Sequence edits to a minibinder against a DUF4406 domain-containing protein

The target was a DUF4406 domain-containing protein from unclassified Caudoviricetes.

Target sequence: MIIYLAGKITGNPEYRKQFAAAKAELEAEGHIVLNPAELPEGMSPAAYMRICFAMIDTADELRVIRGWERSSGATLEVPYCIYIGKPVRNVYGQRVGVGVE

Starting binder sequence: MSESYKRIIKLFREIMKLMAEENPEAYEVLSSQFEEHLKEGDEKDYAEMLEALLDRVKRYRARRRASR

This is the structural model for those sequences.
Amino acid sequence: MIIYLAGKITGNPEYRKQFAAAKAELEAEGHIVLNPAELPEGMSPAAYMRICFAMIDTADELRVIRGWERSSGATLEVPYCIYIGKPVRNVYGQRVGVGVE
Amino acid sequence: MSESYKRIIKLFREIMKLMAEENPEAYEVLSSQFEEHLKEGDEKDYAEMLEALLDRVKRYRARRRASR
């Protein structure tokens, strides 16, 4: 599958480890990973989000990294992913539910 | 009230309207998360992010309608 990773980057000093670990595990399972943590710095917030939404459009599903709920970017990406009818799961492959979870 | 805050409210209302038409689940998720993030971060940056989301939702809707 093609999997997009969503999580908190800004203000999260552990983000490189978290995204890299998730990517490595998913690649070991044979998936292709679209990792926003690898995008260049310096783009406007709108430009960054446009690229990320295009990655979500390309992906088969979105996987959230622990702490994503505190990310202003990921919290827009998750409802977009649901809106276009694609699964949202955690890095363990468990479904992330709507509104109750 | 700041210019960025007014823009955020406008963009959010428009996105919610479009989502509610096609996907109540996405509407509920966005609504529940939005209040928390209004209190945090740079309002100007968040408005830009919402603008990108609105543009993306509009493009998705247009593609679906053209394919029919």
């Amino acid at each position: 599958m093609i999997i997009y990773l969503a999580g908190k980057i800004t203000g999260n000093p552990e983000y490189r480890k978290q995204f890299a670990a998730a990517k490595a595990e998913l690649e070991a399972e044979g998936h292709i990973v679209l990792n926003p943590a690898e995008l260049p710095e310096g783009m406007s917030p709108a430009a960054y989000m446009r690229i990320c939404f295009a990655m979500i459009d390309t992906a088969d599903e979105l996987r959230v990294i622990r702490g994503w709920e505190r990310s202003s970017g990921a919290t827009l990406e998750v409802p977009y992913c649901i809106y276009i009818g694609k699964p949202v799961r955690n890095v363990y492959g468990q479904r992330v539910g709507v509104g109750v979870e | 009230m700041s210019e960025s805050y007014k823009r955020i409210i406008k963009l959010f209302r428009e996105i919610m309207k479009l989502m509610a038409e096609e996907n109540p689940e996405a509407y509920e998720v966005l609504s529940s998360q939005f209040e928390e993030h209004l209190k945090e971060g740079d309002e100007k940056d968040y408005a830009e992010m919402l603008e990108a989301l609105l543009d993306r939702v509009k493009r998705y809707r247009a593609r679906r309608r053209a394919s029919r």

All structures and binding outcomes described here were predicted by computation, and none was measured.

The first mutant was Y46F+A52T+R63E. In the starting binder, Y46 lay against target S72 and L76, A52 grazed target A46, M49, R50 and F53, and R63 formed a salt bridge with target D57. The predicted binding verdict was neutral, and the starting design remained the running best. F46 kept the tyrosine's contacts, T52 settled against target M49, R50 and F53, and E63 lost touch with the target. Either the hydroxyl and the salt bridge mattered little, or the threonine offset their loss.

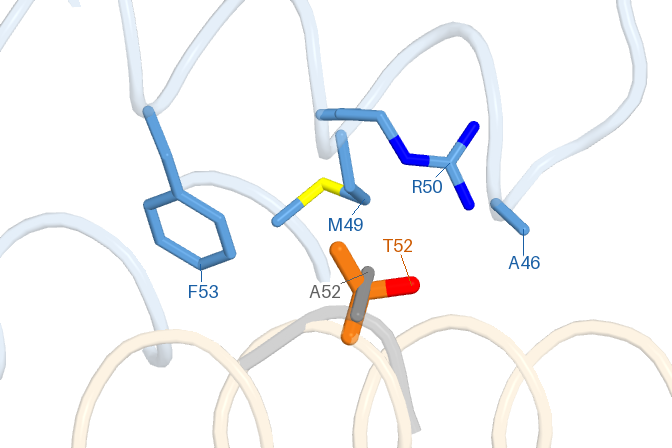
A52T is shown beside target A46, M49, R50 and F53, with the old side chain gray, the new one orange and the target's residues blue. Throughout, dashed lines are the polar contacts of just the one model drawn; the text counts only contacts that most of the models share.

E28M+V57L altered E28 in helix 2, which skimmed target V98, and V57 in helix 3, which rested on target Y83. Set against the running best, its predicted binding was indistinguishable, and it was not kept. M28 made firmer contact with target V98, and L57 reached target Y80 as well as Y83. These sites apparently had room for more hydrophobic bulk but little need of it.

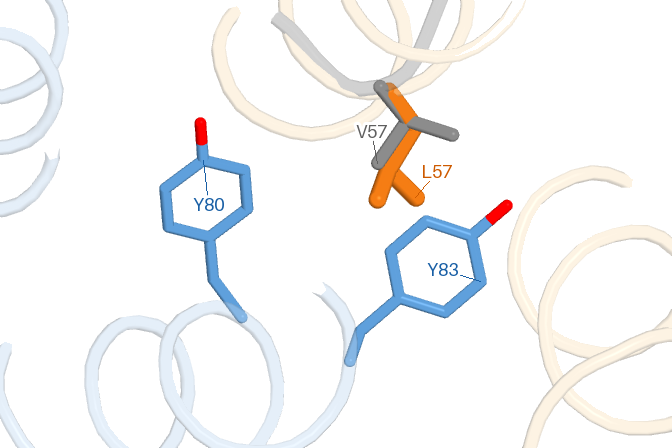
V57L is shown with target Y80 and Y83.

In L30Y+M49N+R56E, the replaced L30 had touched target P79, and binder M49 had met target P45, M49 and S72. R56 had lain along target F53, A54 and Y80 while pairing with target D57. This mutant was predicted to be a weaker binder and was dropped. Y30 added target L76, but N49 retained only target M49. E56 hydrogen-bonded to target Y80 while placing a negative charge near D57. Repulsion and lost nonpolar contact were both plausible causes.

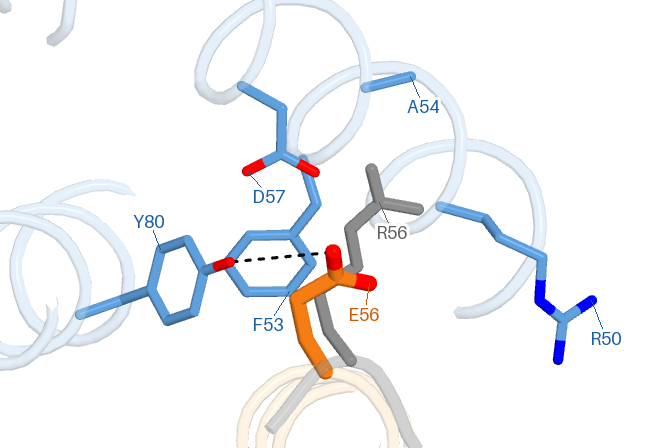
R56E is shown with target R50, F53, A54, D57 and Y80.

L30H+E48K+L50T replaced the leucines that met target P79 and L76, respectively, and the glutamate beside target P45 and A46. Our calculations indicated that it strongly disfavored complex formation, and it was discarded. H30 still touched target P79, but K48 and T50 only brushed target A46 and L76. Binder N23, E25 and A26 also lost contacts at target I82 and Y83. Making both leucines polar may have loosened the hydrophobic center of the interface, although the charge reversal could have contributed.

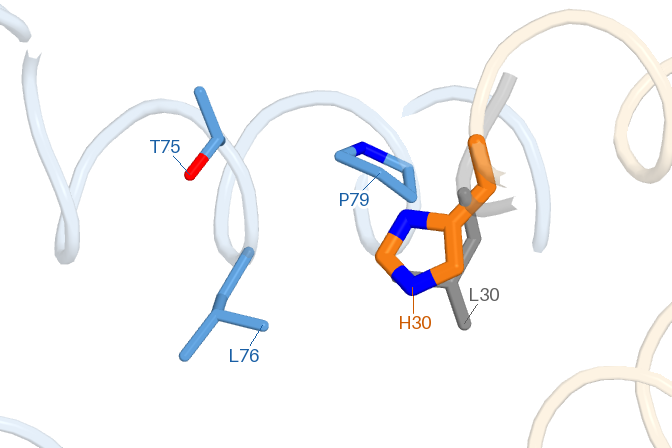
L30H is shown with target T75, L76 and P79.

E25Y+E28W put aromatic rings early in helix 2, where E25 had contacted target I82 and V98 and E28 had grazed V98. The mutant was predicted to engage the target about as tightly as the running best, which stayed unchanged. Y25 kept the earlier contacts and hydrogen-bonded to the target V98 backbone, while W28 reached target G99. Extra contact with this target loop seemed to be worth little.

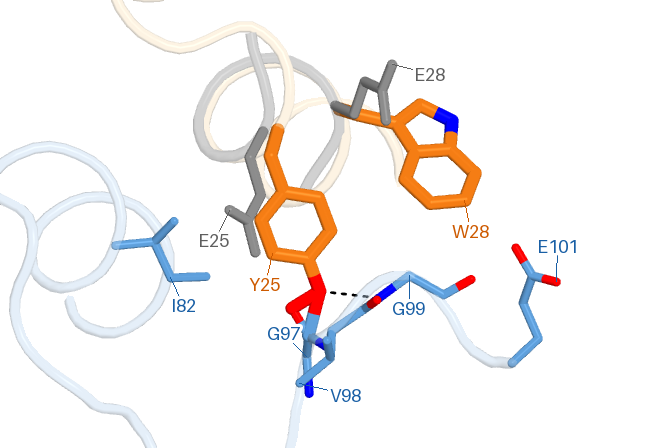
E25Y and E28W are shown with target I82, V98 and G99.

A26W+V29F+R61F enlarged A26, which sat against target I82 and Y83, and V29, which met target P79, I82 and V98. It also replaced R61, at the fringe of target Y83. The computed verdict on binding was unfavorable, and the edits were set aside. F61 gained contact with target Y83, but W26 kept only I82 and F29 shifted to target W68 and V98. Hydrogen bonds from binder E22 to target Y83 and from N23 to the target I82 backbone disappeared. The large rings probably disrupted a close fit.

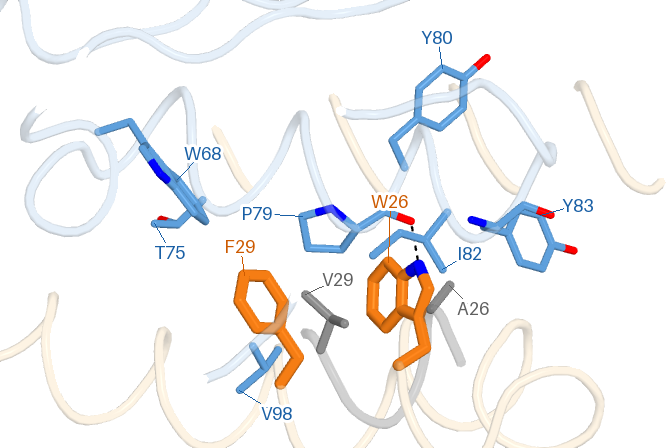
A26W and V29F are shown with target W68, P79, I82, Y83 and V98.

Next came N23D+H37M+E48L. N23, in the loop after helix 1, had hydrogen-bonded to the backbone of target I82 and Y83. H37 had bonded to the target E69 backbone and touched target R70, S71, S72 and T75, and E48 had adjoined target P45 and A46. Predicted binding was inferior to that of the running best, which was retained. D23 and M37 kept some contact but lost their hydrogen bonds, and L48 held only target P45. Aspartate and methionine cannot donate side-chain hydrogen bonds to backbone carbonyls, which may explain the decline.

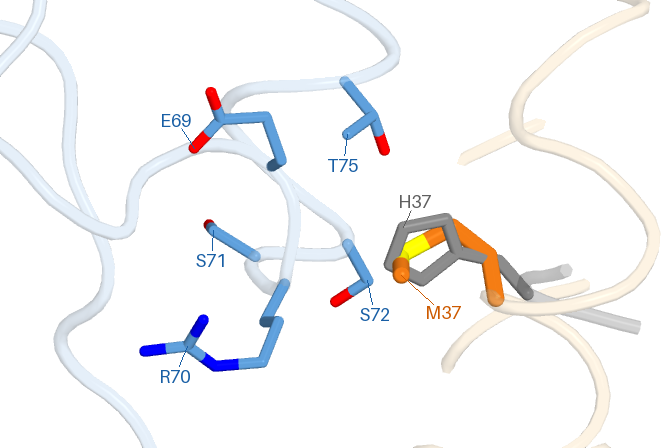
H37M is shown with target E69, R70, S71, S72 and T75.

E22L+Y46R+L53I changed E22, hydrogen-bonded to target Y83, along with Y46, beside target S72 and L76, and L53, set among target F53, L76 and Y80. The mutant was predicted to be a much weaker binder and was not kept. L22 lay against target Y83 and I53 kept the leucine's partners, whereas R46 left target L76 and scarcely reached S72. Replacing a ring with a charge at this nonpolar patch was a likely cause, though the other edits could not be excluded.

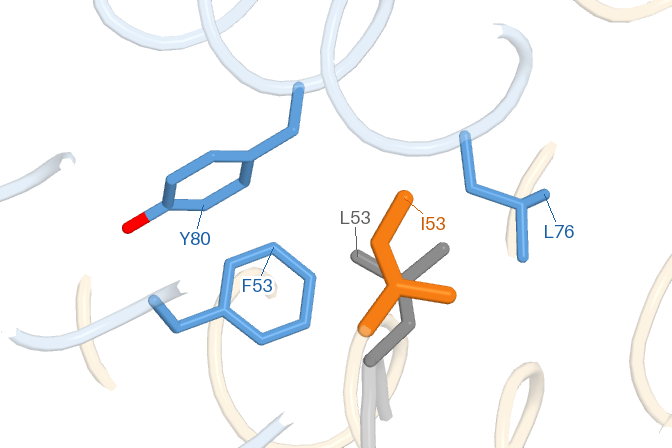
L53I is shown with target F53, L76 and Y80.

L53N+Y60R exchanged two helix 3 residues, the leucine among target F53, L76 and Y80 and the tyrosine against target Y83 and I84. The calculations indicated that it disfavored complex formation, so the running best stood. N53 retained only target F53. R60 kept target I84 and formed a salt bridge with target D57, but left Y83. New polar bonds, including one from binder R64 to the target Y83 backbone, apparently could not repay the lost hydrophobic contact.

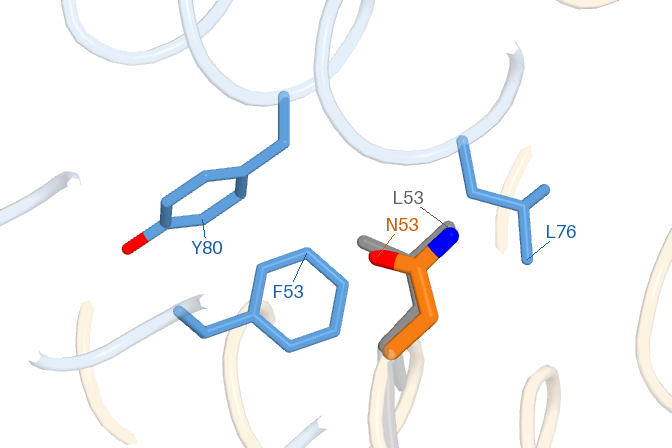
L53N is shown with target F53, L76 and Y80.

The single edit R56P removed the helix 3 arginine that contacted target F53, A54 and Y80 and paired with target D57. The mutant was predicted to engage the target more tightly and became the running best. P56 kept target F53 and Y80 without the salt bridge. Binder E48 gained a hydrogen bond to the target A46 backbone, A52 closed on target M49, and E22 traded its hydrogen bond to target Y83 for packing. Proline usually disturbs a helix, and here it may have reseated helix 3 favorably, although the contacts did not establish this.

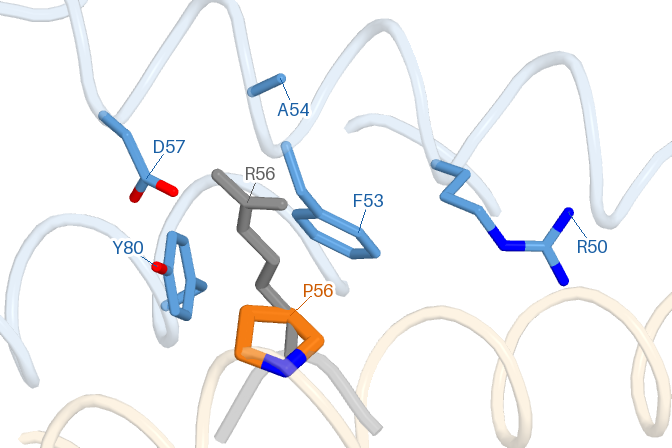
R56P is shown with target R50, F53, A54, D57 and Y80.

Y5K+Q33Y changed Y5 in helix 1, which had no persistent target contact, and Q33 in helix 2, which by then touched target W68 and T75. The predicted binding verdict was favorable, and both edits joined R56P in the running best. K5 remained off the interface, while Y33 kept the glutamine's partners and added target E69. A broad ring plausibly suited the surface beside target W68, but an indirect effect of Y5K was also possible.

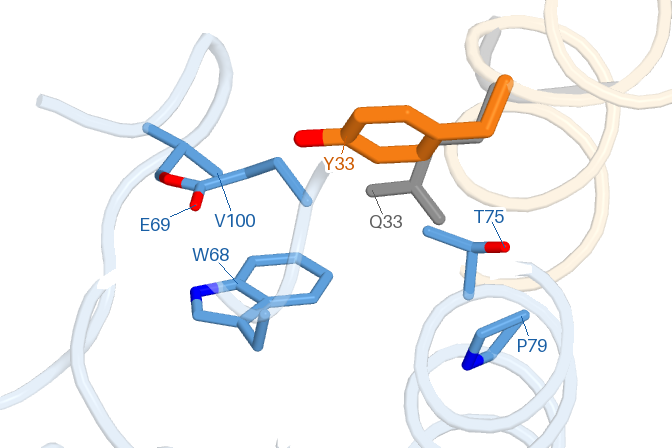
Q33Y is shown with target W68, E69, T75, P79 and V100.

In V29K+E48D+Y60H, the original V29 had met target P79 and I82, E48 had touched target P45 and bonded to the A46 backbone, and Y60 had covered target Y83 and I84. Against the running best, computed binding was far inferior, and the mutant was dropped. K29 and H60 kept the same neighbors, but the shorter D48 lost its hydrogen bond and hardly reached target A46. Binder V57 also lost a backbone hydrogen bond to target Y83. Those losses, together with charged or polar groups on nonpolar surfaces, probably accounted for the drop.

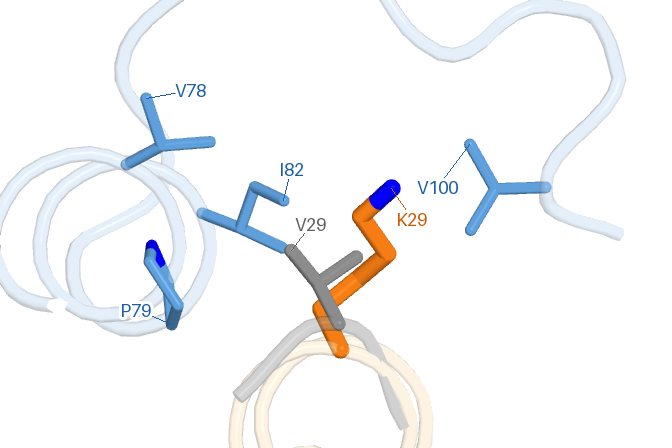
V29K is shown with target V78, P79, I82 and V100.

H37D replaced the helix 2 histidine that bonded to the target E69 backbone and touched target R70, S71, S72 and T75. This mutant was predicted to be a weaker binder and was not adopted. D37 made no lasting target contact. With no other edit present, the decline was attributable to this one, presumably through loss of the histidine's packing and hydrogen bond.

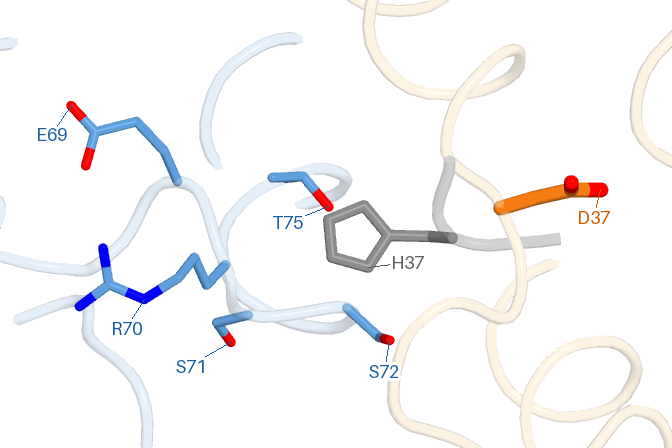
H37D is shown with target E69, R70, S71, S72 and T75.

L18I+L30F+H37D combined that edit with changes to L18, which grazed target Y83 from helix 1, and L30, which touched target P79. Our calculations indicated that it favored complex formation, and all three edits entered the running best. I18 made fuller contact with target Y83, F30 spanned target L76 and P79, and D37 again stood clear. Binder N23 and Y60 gained hydrogen bonds to the backbone of target Y83 and I84, respectively. Since H37D alone had been unfavorable, the gain probably came from one or both hydrophobic edits. Y30 had reached the same partners in an unfavorable mutant, where its hydroxyl or the accompanying edits may have been costly.

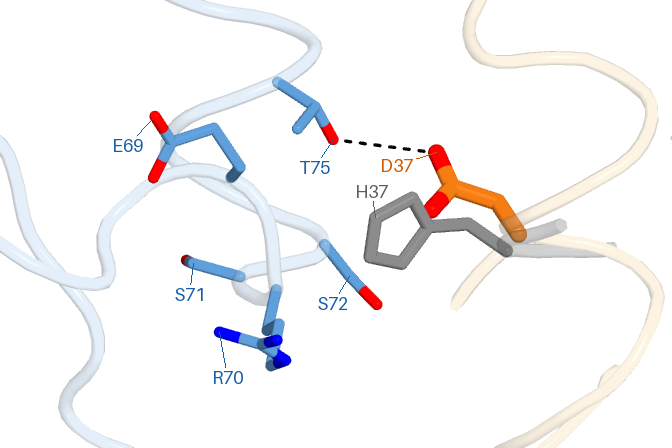
H37D is shown in the triple mutant with target E69, R70, S71, S72 and T75.

S32K+F34A+E36R altered three helix 2 residues, none in regular contact with the target. The mutant was predicted to engage the target less tightly than the running best and was discarded. K32 skimmed target V98 and G99, A34 stayed away, and R36 hydrogen-bonded to the target E69 backbone. The interface contacts did not explain the result, but removing F34 may have weakened the binder's own core.

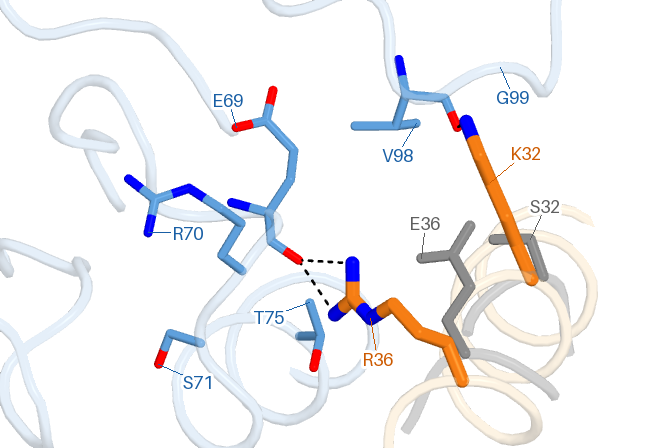
E36R and S32K are shown with target E69, R70, V98 and G99.

E36R+D45T paired the edit at E36, which lacked a target partner, with one at D45, which touched target P45 from helix 3. The computed binding verdict was neutral, and neither edit was carried forward. T45 kept target P45. R36 again bonded to the target E69 backbone but lay near the like charge of target R70. Binder A52 and D37 gained contacts, while N23 and Y60 lost their bonds to the backbone of target Y83 and I84, so gains and losses may have canceled.

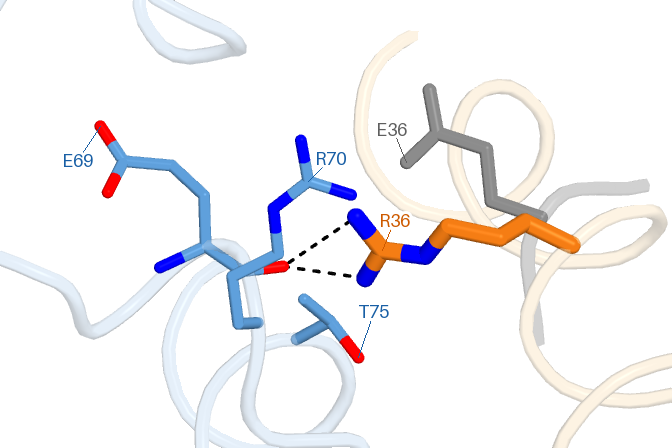
E36R is shown with target E69, R70 and T75.

M16A+E36R changed M16 in helix 1 and E36 in helix 2, neither of which held a target contact. Its predicted binding was superior, and it became the running best. A16 stayed off the interface and R36 bonded to the target E69 backbone, while binder D37 reached target S72 and A52 regained target M49. Arginine may have restored the anchor lost with H37. However, the same bond had appeared in unfavorable and neutral mutants, so M16A may have mattered through the binder's internal packing.

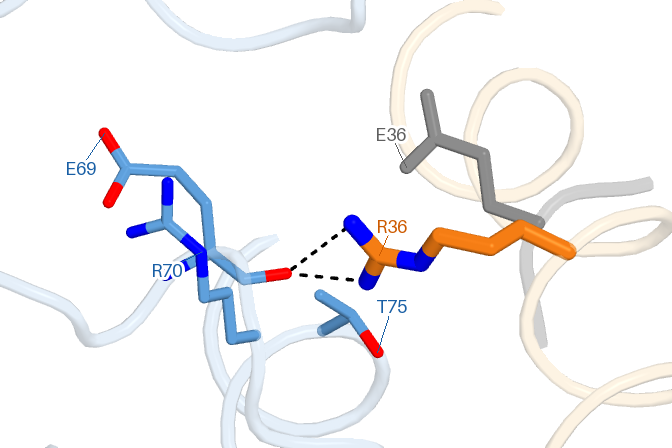
E36R is shown in the M16A+E36R mutant with target E69, R70 and T75.

V29L+R61L replaced V29, then against target P79, I82 and V98, and R61, still marginal to target Y83. The mutant was predicted to be an equally effective binder and was not kept. L29 retained target P79 and exchanged I82 and V98 for V78, while L61 remained peripheral. Position 29 seemed to tolerate a modestly larger aliphatic residue, in contrast to the phenylalanine and lysine present in unfavorable mutants.

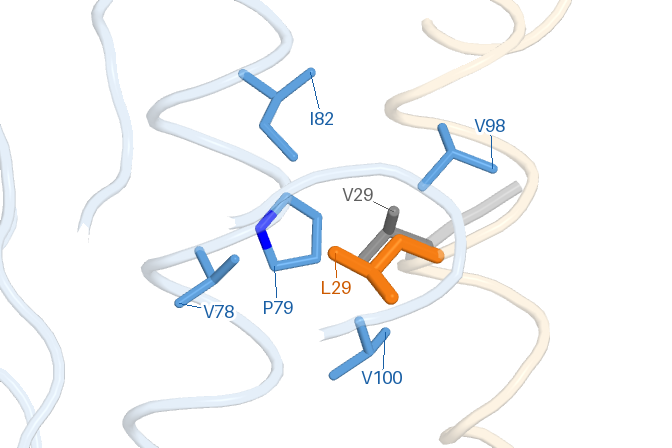
V29L is shown with target V78, P79, I82, V98 and V100.

Y60F removed the hydroxyl from the helix 3 tyrosine that covered target Y83 and I84 and hydrogen-bonded to the I84 backbone. The calculations indicated that it was neutral toward complex formation, and Y60 was retained. F60 lost the hydrogen bond but kept both packing partners, suggesting that the ring supplied most of this position's value.

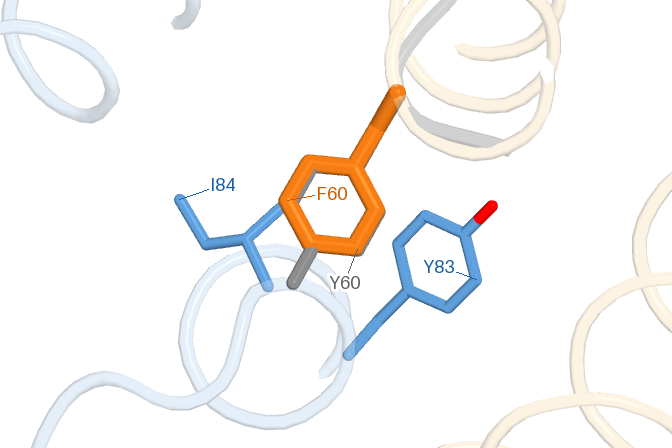
Y60F is shown with target Y83 and I84.

The best design overall carried Y5K+M16A+L18I+L30F+Q33Y+E36R+H37D+R56P. It was predicted to bind far better than the starting design, with a confidently modelled interface.

Final binder sequence: MSESKKRIIKLFREIAKIMAEENPEAYEVFSSYFERDLKEGDEKDYAEMLEALLDPVKRYRARRRASR

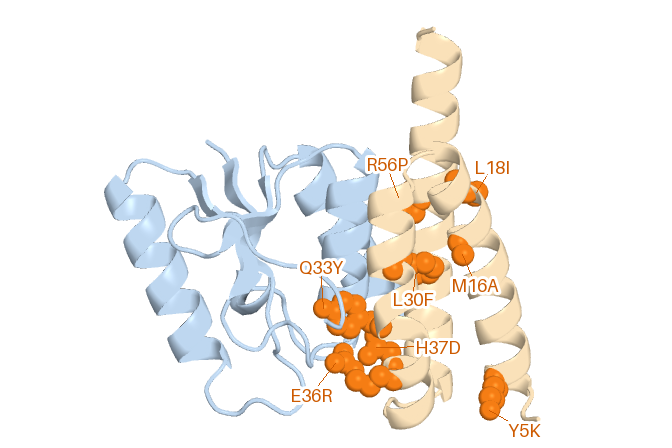
The final complex is shown with the target pale blue, the binder pale orange and the side chains that differ from the start as orange spheres.

Taken together, the predictions favored hydrophobic coverage of target F53, L76, P79, Y80, I82 and Y83. On the binder, this meant I18 and M19 in helix 1, a small residue at 26, an aliphatic one at 29 and phenylalanine at 30. In helix 3, it meant nonpolar residues at 49, 50, 53 and 57, aromatic rings at 46 and 60, and proline at 56. Around this center, the favored design placed Y33 beside target W68 and T75, and used N23, R36 and E48 to hydrogen-bond to the backbone of target I82, E69 and A46, respectively. Most of these preferences were inferred from combined edits.

The predictions argued against polar or charged replacements in the hydrophobic center, bulky rings at binder positions 26 and 29 together, and removal of H37 without compensating edits. Mutants that replaced E48 or F34 also fared worse, though always with other edits present. Salt bridges to target D57 appeared dispensable, and extra bulk at binder positions 25 and 28 brought no predicted gain.